Scientist: The target is an actinomycete SUKH-3 immunity protein from a toxin-antitoxin system: MTYDILFWRVPEGGSWEQARAALNAEYDAWEAETGGRDPYPHRLTERRRADWERLLRRVEAEVGPGEAEEYLTGVEFWRTGPHGVFQLCYGGETAGIEIAYRYPGETALPIMEEAYRIARLVEEELGLLGYDHEVDQPVRTGDPRRAAARLGGIADWAQRTLG

The starting design is an 80-residue minibinder: SMNVDEFLKYLKEKEGLTDEDVEKIRQLIKFKADRYGVDIDSLVIFPLSDNVFQLRGRSNGNVYIFRFSIRLVLLFLFDR

Structure prediction before any mutation:
């Protein structure tokens, strides 16, 4: 479980609500057809895989090399760097950046600034729109300092409460 | 697939965790579920690998799909 920056495929001229509704409808159709007894699978096409490969080249240029892996549910990249660990995942209709709740106080700022830089690359290369639910801000116009304060606060709470 | 109780029992055995460790993981999952209004006891968990799991739930007609990475969770909670 992690601090998540989430990305949706929003149709041109559409809204996040429309993207959410489309995802719900696709899931419901899949569940009705299959019974929902397996992991929800990825929607990666050859085009979407090419987009992912371009994204990874830019991400590695920005932060250095990491590890990539594929699952039934999508592709993943993760890296341990000087500011911390993050994961990036992509299933075709959605993507996510995932940060552990390990960065208390001011240690959250460097990793969150890095995450927001990567989030811009995700939007550009995958054609998705990013949203930070924790602080209710879009990636495009959002302030990573607000996100870092929230991440640091959650990390502080977890350290005090979960020990 | 597993529910949360079955998943936590699996993690306990797989990772050699204490009951205290398991309760910390439960509270982390609950924290995440509560943020989206998902009932933790309604989550369904699927293994994707030895390290990664898909968690699924629903709230107010919206489906929520979360990832659980053992590596990231153990790093976070136990500095391991």

What does the site look like?

Colleague: The target offers an acidic patch around Glu76 and Glu98, a nonpolar surface around Tyr101, Trp157 and Leu162, and loops bearing Pro39 and Thr73. The binder covers these with its sheet and its second and third helices. All structures and binding changes here are computed, not measured. Each mutant is built on and compared with the reference, the best design so far.

Scientist: With Asp5→Lys, Leu75→His and Phe76→Trp, does the binder become less sticky?

Colleague: No, it is predicted to be about equally sticky, so the reference stays. Trp76 adds contacts with target Leu162 and the Tyr101 backbone, while His75 loses target Val85 and a backbone hydrogen bond to Arg102, perhaps an even trade. Position 5 has no steady contact.

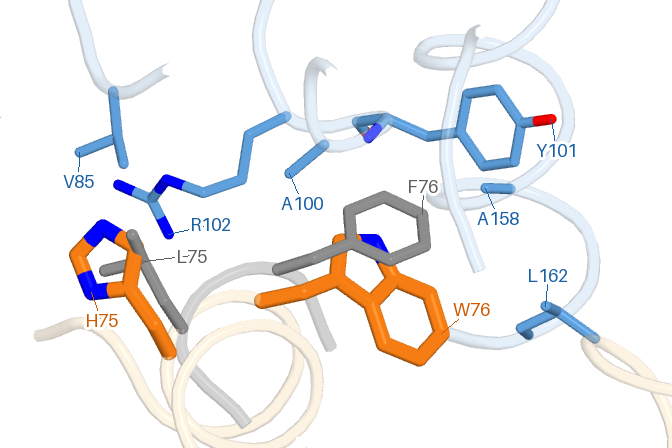
Phe76→Trp and Leu75→His near target Val85, Tyr101 and Arg102, with old side chains gray, new ones orange and target residues blue. Each close-up shows one of several predicted models, with close polar atoms joined by dashes; the discussion ignores those that don't recur across predictions.

Scientist: Does the Gln27→Val, Leu48→Asp mutant lose or gain affinity?

Colleague: It gains predicted affinity and becomes the reference. Val27 adds target Trp157 to its Leu162 contact. Where leucine only rests against the target, Asp48 hydrogen-bonds to the target's Leu72 and Thr73 backbone and the Thr73 hydroxyl. Either better match could be responsible.

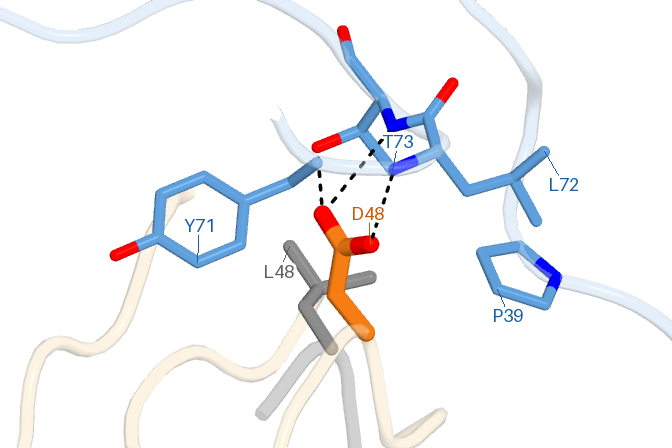
Leu48→Asp beside target Tyr71, Leu72 and Thr73.

Scientist: In which direction do Val63→Phe, Tyr64→His and Arg80→Val push binding?

Colleague: Nowhere much in the model, so they are dropped. Phe63 keeps target Tyr27 and reaches Glu31, but loses a backbone hydrogen bond to Arg20. Positions 64 and 80 have little contact to lose.

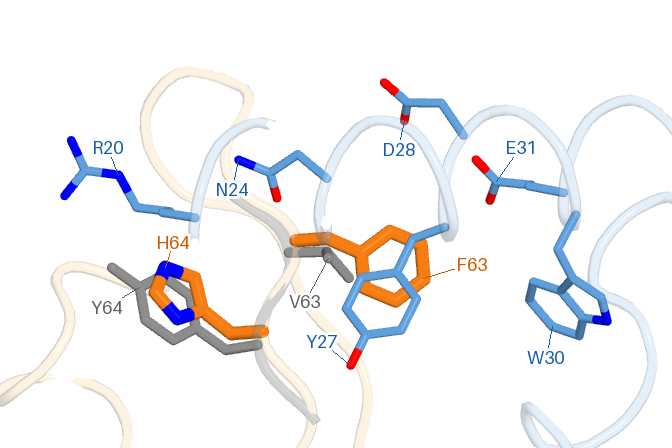
Val63→Phe and Tyr64→His near target Arg20, Asn24 and Tyr27.

Scientist: Do Asp48→Arg, Arg56→Asn and Ser69→Ile make it less sticky?

Colleague: Yes, less sticky by prediction. Arg48 holds only target Thr73, Asn56 loses arginine's hydrogen bonds to target Tyr27, Gly36 and Asp38, and Ile69 swaps a hydrogen bond to target Gln87 for nonpolar contact. The combined polar losses probably matter.

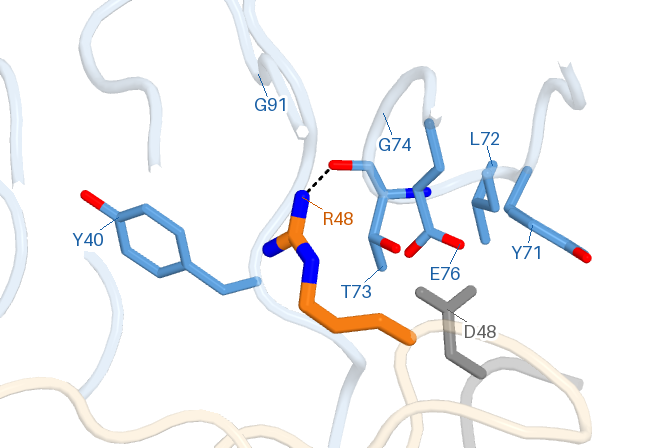
Asp48→Arg near target Tyr71, Leu72 and Thr73.

Scientist: Is affinity lost or gained with Tyr36→His and Phe76→Trp?

Colleague: Neither, as modelled, and the reference stands. His36 touches target His133 as tyrosine does. Trp76 keeps target Tyr101, Ala158 and Leu162 but leaves Arg102, so the larger ring finds no new partner.

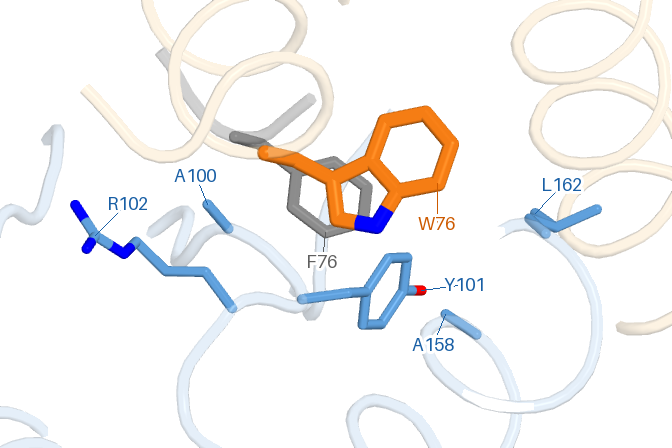
Phe76→Trp among target Tyr101, Ala158 and Leu162.

Scientist: Which way do Lys32→Arg, Arg67→Lys and Asp79→Pro move binding?

Colleague: Predicted binding stays put, as does the reference. Lys67 keeps the salt bridge to target Glu76 but loses Glu98, which Arg32 picks up, possibly compensating. Pro79 leans on target Arg102 but lacks the amide hydrogen needed to donate a backbone bond.

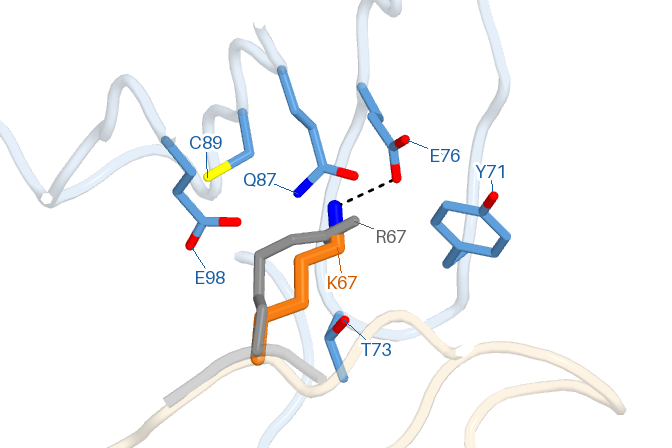
Arg67→Lys near target Glu76 and Glu98.

Scientist: Is the binder less sticky with Arg35→Val and Gln54→Asn?

Colleague: Yes, the prediction is weaker. Val35 cannot keep the salt bridge to target Glu134 or the hydrogen bond to Tyr101. Asn54 loses target Pro39 and the Tyr40 backbone bond, plausibly because it is too short.

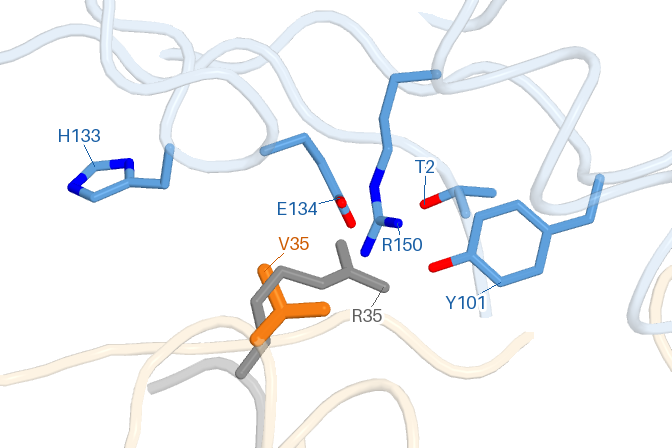
Arg35→Val near target Tyr101 and Glu134.

Scientist: Does the Ile29→Val, Arg56→Lys mutant lose or gain affinity?

Colleague: Computed affinity hardly changes, so neither is kept. Val29 still touches target Met1. Lys56 gives up arginine's hydrogen bonds and aromatic neighbors for a salt bridge to target Glu31, which may offset the loss.

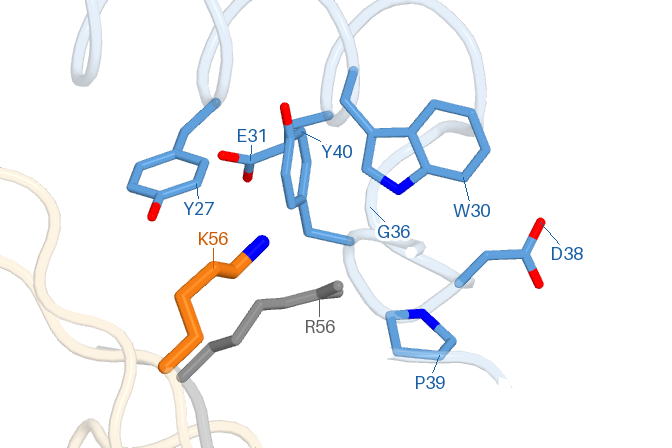
Arg56→Lys near target Tyr27, Trp30 and Glu31.

Scientist: Where do Lys14→Arg, Leu75→His and Asp79→Gly push binding?

Colleague: Upward in the model, and all three join the reference. His75 keeps target Val85 and hydrogen-bonds to Tyr103, which a leucine side chain cannot do. Backbone bonding to target Arg102 shifts from positions 75 and 79 to binder Phe76, while Arg14 has no steady partner. His75 lacks the Tyr103 bond in the first mutant, so its value may depend on its neighbors.

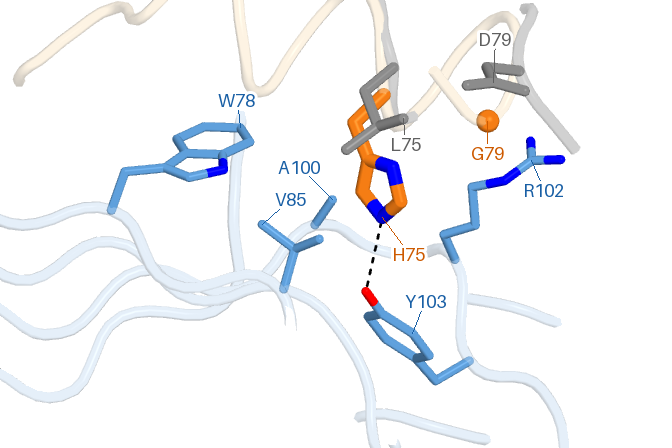
Leu75→His and Asp79→Gly near target Val85, Arg102 and Tyr103.

Scientist: With Ile25→Phe, Phe31→Asp and Val63→Thr, does stickiness fall?

Colleague: Yes, it is expected to. Asp31 hydrogen-bonds to target Tyr101 but abandons the ring's contacts with Ile154 and Trp157, a surface that probably disfavors charge. Thr63 trades backbone bonds to target Arg20 and Asn24 for a bond to Asp28. Position 25 stays off the interface.

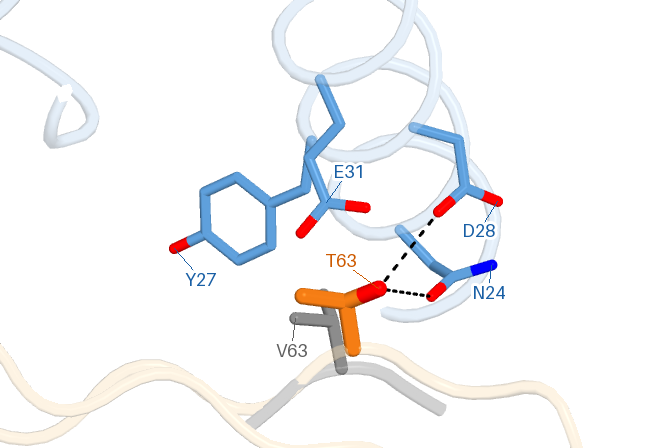
Val63→Thr near target Asn24, Tyr27 and Asp28.

Scientist: Do Tyr36→Phe, Leu72→Val and His75→Met cost affinity or add it?

Colleague: They cost predicted affinity. The shorter Val72 loses target Thr2, Trp78, Gln87 and Glu98, and Met75 loses target Val85 and Tyr103. Phe36 keeps target His133, so the binder's third helix is the likelier cause.

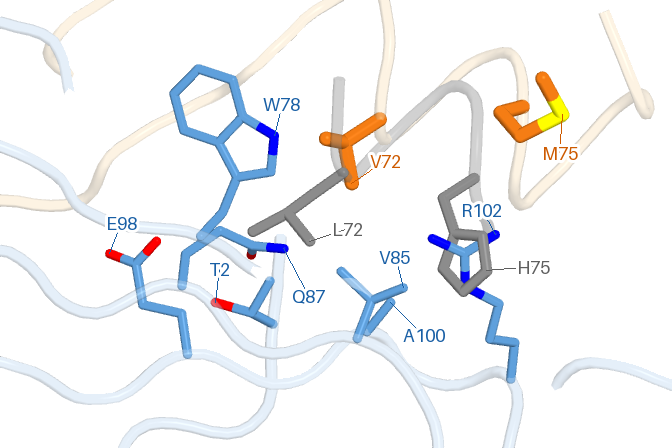
Leu72→Val and His75→Met near target Trp78, Val85 and Gln87.

Scientist: In which direction do Arg35→Ala, Arg67→Asp and Leu72→Phe take binding?

Colleague: Downward, as computed. The arginines' salt bridges to target Glu134, Glu76 and Glu98 vanish, and Asp67 puts a negative charge beside target Glu98. Phe72 still lies against target Trp78 and Gln87, so I suspect the charges.

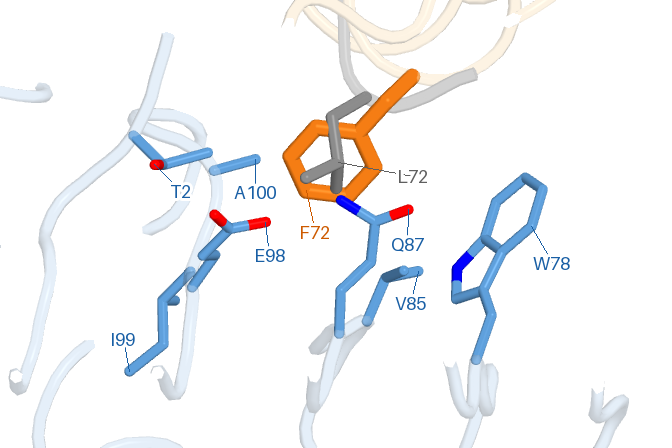
Leu72→Phe among target Trp78, Val85 and Gln87.

Scientist: Is the Phe31→Glu, Arg67→Tyr mutant less sticky?

Colleague: Yes, according to the prediction. Glu31 loses the ring's hold on target Tyr101, Ile154 and Trp157. Tyr67 touches target Thr73 instead of pairing with the acidic patch. Either loss could explain it.

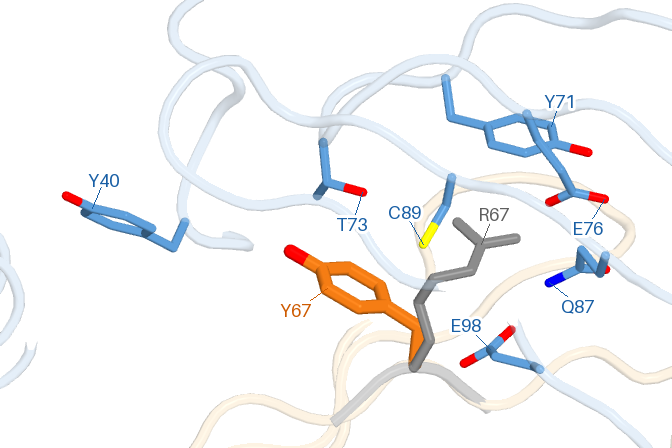
Arg67→Tyr near target Thr73, Glu76 and Glu98.

Scientist: Does affinity fall or rise with Ile29→Met, Asp48→Ser and Gly79→Phe?

Colleague: Predicted affinity rises, making this the reference. Ser48 keeps the hydrogen bonds to target Thr73 but loses its neighbors, Met29 touches target Met1 as before, and Phe79 has no steady partner. These contacts don't explain the gain.

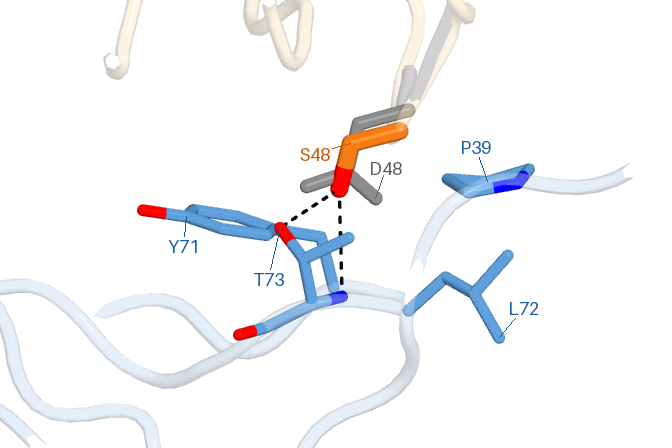
Asp48→Ser beside target Tyr71, Leu72 and Thr73.

Scientist: Which way do Lys32→Arg, Asn62→Ala and Val73→Ile push binding?

Colleague: Modelled binding stays about level, and none is kept. Arg32 preserves the salt bridge to target Asp4. Ala62 loses the hydrogen bond to target Asn24, while Ile73 gains contact with target Met1.

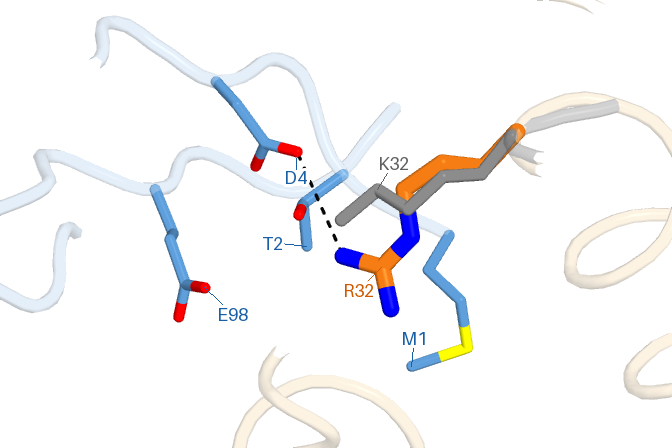
Lys32→Arg near target Met1, Thr2 and Asp4.

Scientist: Do Arg35→Gln, Asp39→Glu and Asn62→Glu leave it less sticky?

Colleague: No, about equally sticky by prediction, so the reference holds. Gln35 replaces the salt bridge to target Glu134 with a hydrogen bond, and Glu62 trades its bond to target Asn24 for a salt bridge with Arg20. Position 39 makes no steady contact.

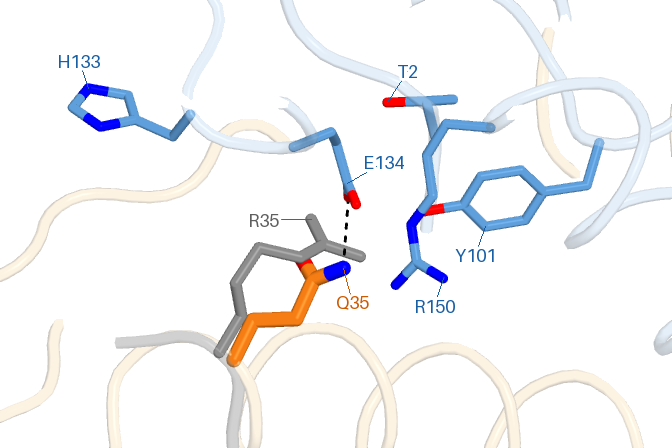
Arg35→Gln near target Tyr101, His133 and Glu134.

Scientist: Does the Ser48→Leu, Phe76→Trp mutant lose or gain affinity?

Colleague: It loses a great deal of predicted affinity. Leu48 touches target Pro39 and Thr73 but forfeits serine's hydrogen bonds. Trp76 loses target Ala158 and bonds to the Tyr101 backbone. Since Trp76 also appears in two neutral mutants, Leu48 is the likelier cause, though it is not isolated.

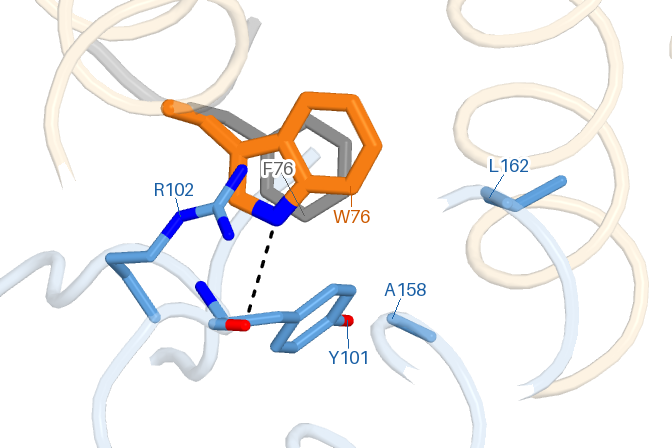
Phe76→Trp near target Tyr101, Arg102 and Leu162.

Scientist: Which design is best overall?

Colleague: The one carrying Lys14→Arg, Gln27→Val, Ile29→Met, Leu48→Ser, Leu75→His and Asp79→Phe. Its modelled interface is confident, and it is predicted to bind far better than the start: SMNVDEFLKYLKEREGLTDEDVEKIRVLMKFKADRYGVDIDSLVIFPSSDNVFQLRGRSNGNVYIFRFSIRLVLHFLFFR

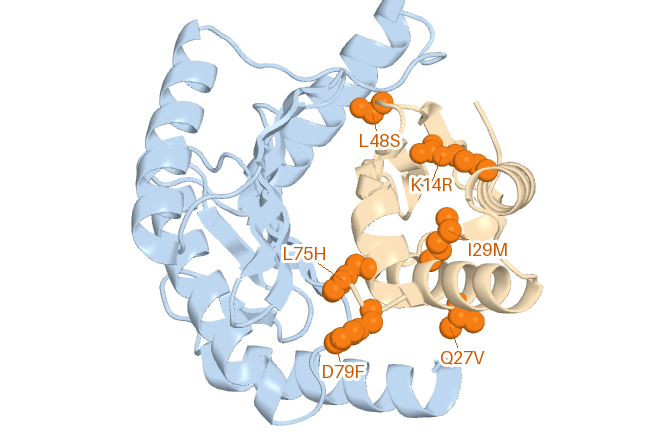
The final complex, with the target pale blue, the binder pale orange and side chains that differ from the start as orange spheres.

Scientist: What does this target want from a binder?

Colleague: The substitutions come in groups, so individual roles are inferred. The predictions favor positive side chains at binder positions 32 and 67, facing target Asp4, Glu76 and Glu98, and long hydrogen-bond donors at 35, 54 and 56. They favor nonpolar contact from binder Val27, Phe31, Leu72 and Phe76, a small polar residue at 48 that bonds to target Thr73, and histidine at 75 when it reaches target Tyr103.

They disfavor acids at 31 or 67, leucine or arginine at 48, and short side chains at 35, 54, 56 or 72. Enlarging position 76 to tryptophan shows no predicted benefit in these combinations.